Antibody Fv variants against a DUF433 domain-containing protein

The target was a DUF433 domain-containing protein from the Bacteroidota/Chlorobiota group: MNYGAINIDYETMGGTPVFTGTRVPIQTLFDYIEGGDDLNEFLDDYPTVLKEVAIQVLEMAKKTLTNEKMLYENFAG

The starting Fv, with VH and VL each numbered sequentially, was: VH: QVQLVQSGAEVKKPGASVKVSCKASGYTFTDFDIHWVRQAPGQGLEWMGYIRPESGKTKYNEKFRGKATMTSDTSASTAYMELSSLRSDDTAVYYCARQDPERMVMDYWGQGTTVTVSS VL: DIVMTQSPSTLSASVGDRVTITCKASQDIHVLLAWYQQKPGKAPKLLISDISSLQSGVPSRFSGSGSGTEFTLTISSLQPDDFATYFCQQYLRPPSTFGQGTKLEIK

All structures and outcomes here were computed predictions, and nothing was measured.

The first step was VL L92Y in CDR-L3, where the leucine lay against target P25 and its backbone hydrogen-bonded to target Y46. Predicted stability was about the same, so the starting design remained the running best. The tyrosine kept both interactions, touched target T28 and hydrogen-bonded to target D31, but these additions brought no evident benefit.

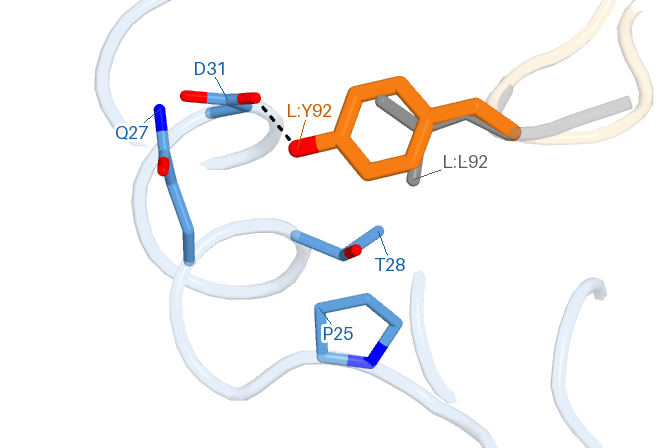
VL L92Y, with the old side chain in gray, the new one in orange and target P25, Q27, T28 and D31 in blue. These views use one predicted model apiece and draw its polar contacts as dashes; the text counts only contacts that most of the models share.

VL L92R replaced the same leucine beside target P25 with a long, charged side chain. This was predicted to destabilize the complex. The variant could not be placed reliably on the target, so its contacts offered no explanation.

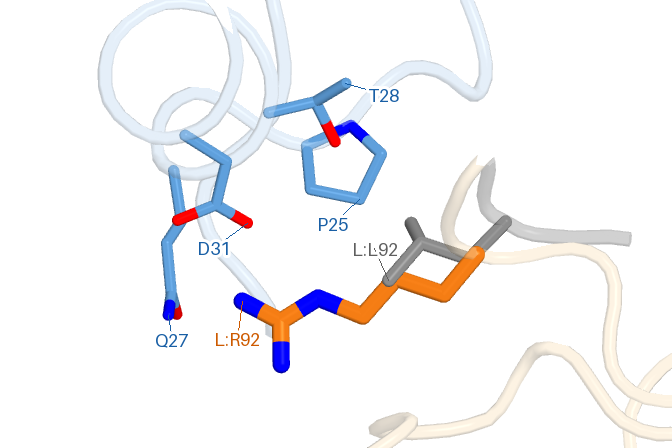
VL L92R, laid onto the earlier design's pose, near target P25, Q27, T28 and D31.

Next door, VL R93L removed an arginine that paired with target D37, hydrogen-bonded to the backbone of target D31 and leaned on target Y32. The prediction hardly moved, and arginine stayed. Leucine retained only the Y32 contact, suggesting that those polar links were worth little on balance.

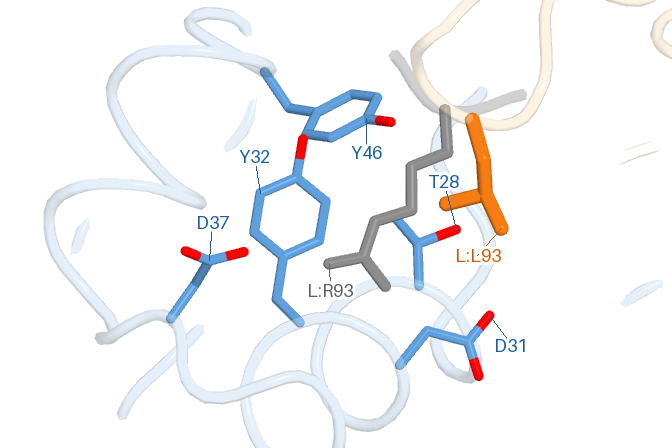
VL R93L with target D31, Y32 and D37.

In CDR-L1, VL H30S shortened a histidine that rested against target T16, P25 and Q27. There was no appreciable predicted gain or loss, and the mutation was set aside. Serine touched only P25, but VL V31 now reached T16, and the backbones of VL D28 and VL Y91 hydrogen-bonded to target Q27 and Y46, respectively. These may have offset the lost packing.

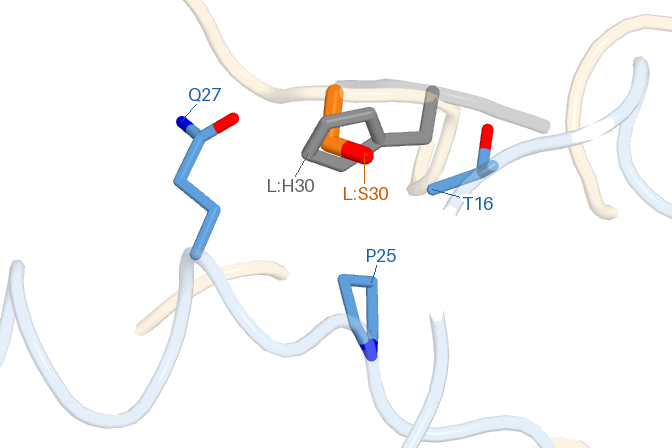
VL H30S beside target T16, P25 and Q27.

VH K57Y, in CDR-H2, exchanged a lysine lying against target D44 for an aromatic residue. The predicted effect was neutral, leaving the running best unchanged. Tyrosine preserved the D44 contact, which may explain the tolerance. Elsewhere, VL P94 met target D45 while VL H30 left target P25.

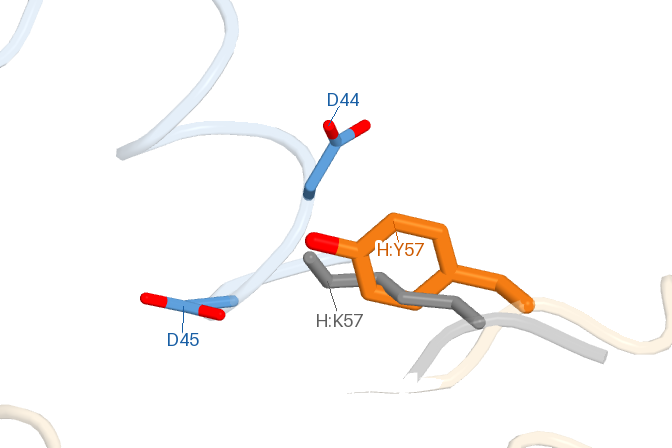
VH K57Y beside target D44 and D45.

Back in CDR-L1, VL V31F enlarged a valine whose only partner was target M13. The result was a large predicted gain, and this variant became the running best. The ring spread across target M13, T16, V18 and R23, probably burying a largely nonpolar patch that valine was too short to cover. VL R93 also traded its earlier contacts for a salt bridge to target D31.

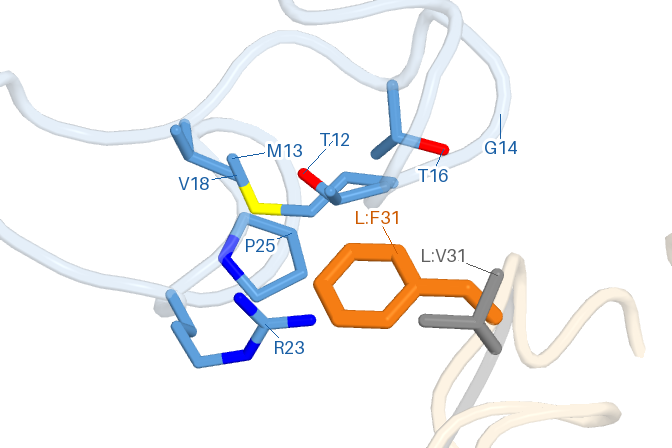
VL V31F among target M13, T16, V18 and R23.

On that background, VH M104S cut back a CDR-H3 methionine nestled against target R23, V24 and Y46. It was predicted to destabilize the complex severely. Serine made no lasting contact with the target, and VL H30 slipped off target P25. The methionine's long, hydrophobic side chain apparently supplied packing that a small polar one could not.

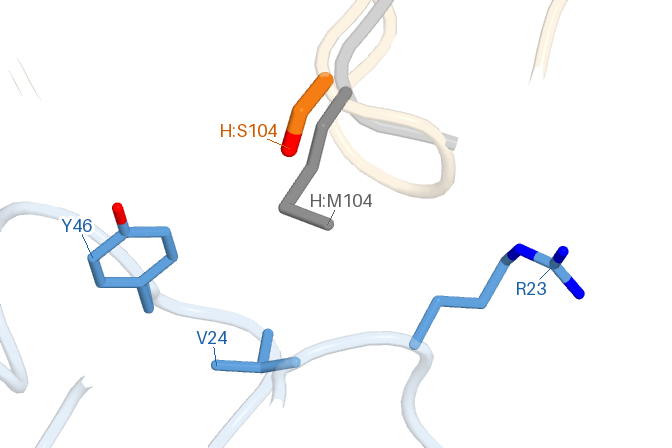
VH M104S with target R23, V24 and Y46.

VL H30F replaced the histidine, which in the running best touched target T16 and P25 and hydrogen-bonded to target Q27. The complex was predicted to be about as stable as before, so the mutation was not kept. Phenylalanine contacted the same residues without the hydrogen bond, implying that the bond was dispensable. VL R93 meanwhile exchanged its salt bridge to target D31 for contact with target Y32.

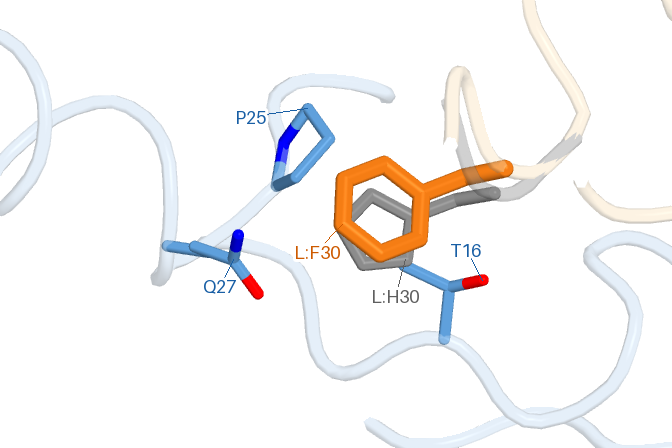
VL H30F beside target T16, P25 and Q27.

VL F31D put a carboxylate in place of the ring covering target M13, T16, V18 and R23. A predicted loss followed. Aspartate held only M13, touching it and hydrogen-bonding to its backbone, while other contacts shifted and VH M104 lost target V24. Uncovering the patch and setting a charge beside it was the likely cost.

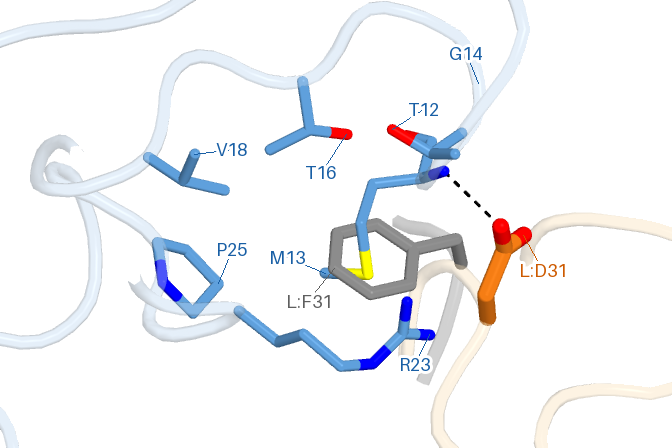
VL F31D among target M13, T16, V18 and R23.

In CDR-H3, VH E102D took one methylene from a glutamate that only grazed target R23 and T48. The predicted loss was large. No dependable pose emerged, and the glutamate's faint contacts did not account for so strong an effect from a conservative mutation.

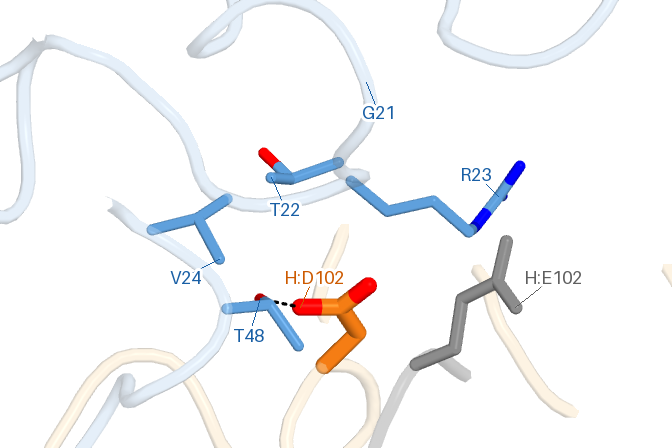
VH E102D near target R23, V24 and T48.

VH K57R changed the CDR-H2 lysine, which by now formed a salt bridge with target E41 as well as touching target D44. This was predicted to stabilize the complex and joined VL F31 in the running best. Arginine kept those contacts and added salt bridges to target D44 and D45. Its broad guanidinium group probably suited the clustered carboxylates better than lysine's single amine.

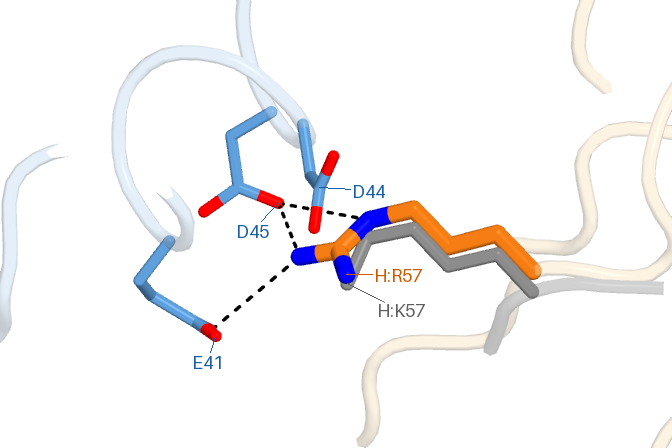
VH K57R facing target E41, D44 and D45.

VL H30T introduced a small, branched residue where histidine was then resting on target T16 and P25. It gave a predicted gain and was carried forward. Threonine held both contacts, and backbone hydrogen bonds appeared from VL D28 to target Q27 and from VL L92 to target T28. It may have let the loops settle closer than a ring allowed while keeping more packing than serine, although serine and phenylalanine were tried on earlier backgrounds.

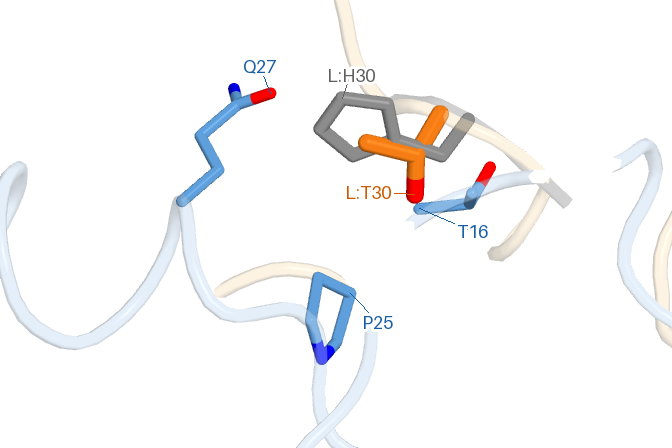
VL H30T beside target T16, P25 and Q27.

In CDR-H2, VH Y50H replaced a tyrosine that hydrogen-bonded to target D45. The mutation was predicted to destabilize the complex. Histidine found no steady partner, presumably because it fell short of D45. The salt bridge from VH R57 to target E41 also went, as did the bond from the VL L92 backbone to target T28.

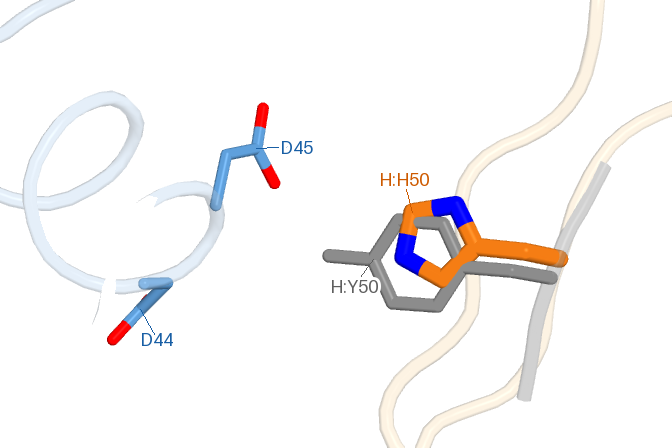
VH Y50H near target D44 and D45.

Another step repeated VL L92R, now with the leucine against target P25 and its backbone bonded to target T28 and Y46. It registered as a predicted loss. Arginine touched target Q27, formed a salt bridge with target D31 and kept the Y46 bond, but gave up P25 and T28. VL T30 also lost P25, and VL D28 its bond to Q27. The new charge pair seemingly could not repay that disruption.

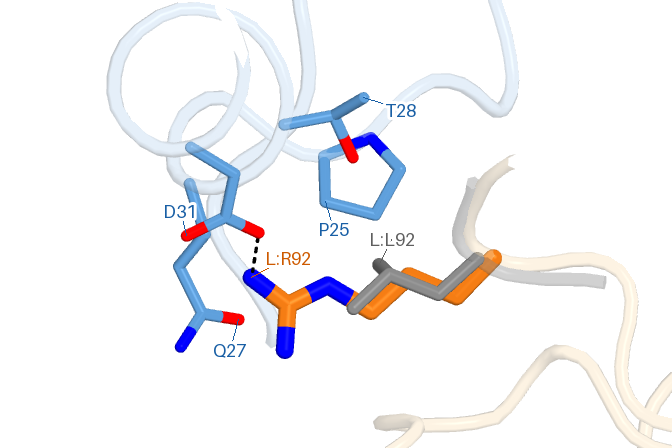
VL L92R with target P25, Q27, T28 and D31.

VH Y50K placed a positive charge where the tyrosine hydrogen-bonded to target D45. The outcome was a predicted loss. Lysine merely brushed D45, and the VL L92 backbone lost its bond to target T28. A flexible amine was perhaps a poor substitute for a hydroxyl held in position by a ring.

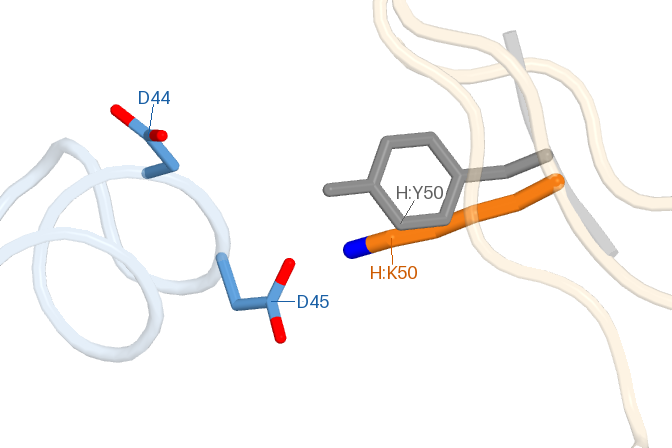
VH Y50K near target D44 and D45.

VH Y50R swapped the same tyrosine, the partner of target D45, for arginine. This was predicted to destabilize the complex, even though the arginine formed salt bridges with target D44 and D45 and VH R52 gained one with D44. VH R57 lost its bridges to target E41 and D45, and VL L92 again lost its bond to target T28. The new arginine may have competed with its basic neighbours for the same carboxylates.

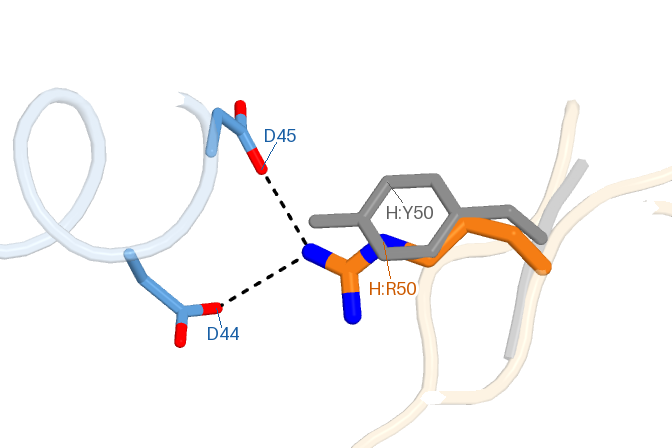
VH Y50R near target D44 and D45.

The best design overall carried VH K57R, VL H30T and VL V31F, a large predicted gain over the start, and its interface was modelled with confidence: VH: QVQLVQSGAEVKKPGASVKVSCKASGYTFTDFDIHWVRQAPGQGLEWMGYIRPESGRTKYNEKFRGKATMTSDTSASTAYMELSSLRSDDTAVYYCARQDPERMVMDYWGQGTTVTVSS VL: DIVMTQSPSTLSASVGDRVTITCKASQDITFLLAWYQQKPGKAPKLLISDISSLQSGVPSRFSGSGSGTEFTLTISSLQPDDFATYFCQQYLRPPSTFGQGTKLEIK

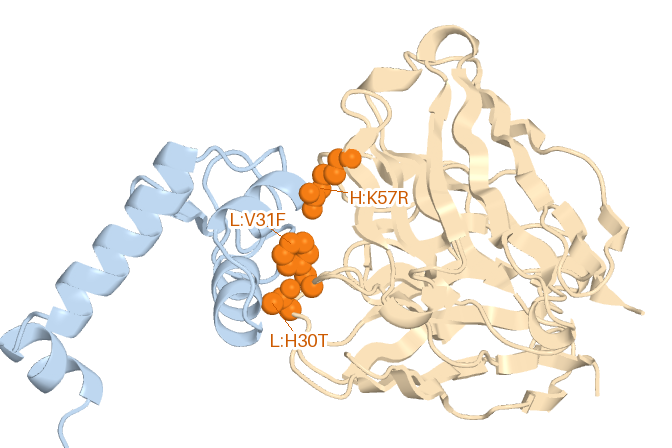
The whole final complex, with the target in pale blue, the Fv in pale orange and the side chains of VH R57, VL T30 and VL F31 as orange spheres.

Taken together, the predictions favored hydrophobic coverage of the target's loops. That meant an aromatic ring at VL 31 over target M13, T16, V18 and R23, and a long nonpolar side chain at VH 104 against target R23, V24 and Y46. Around target P25 they favored a compact threonine at VL 30 and an uncharged residue at VL 92, where leucine and tyrosine fared alike. Against the acidic helical face formed by target E41, D44 and D45, they preferred arginine at VH 57 and a hydrogen-bonding tyrosine at VH 50. VH R52 and VH K59 also engaged that face, and VL D50 paired with target R23, though none of these was varied.

The changes to avoid, by these predictions, were aspartate at VL 31, serine at VH 104, arginine at VL 92, a shortened VH E102, and histidine, lysine or arginine at VH 50. An added salt bridge was favored when it left the surrounding contacts intact, and disfavored when it came at their expense.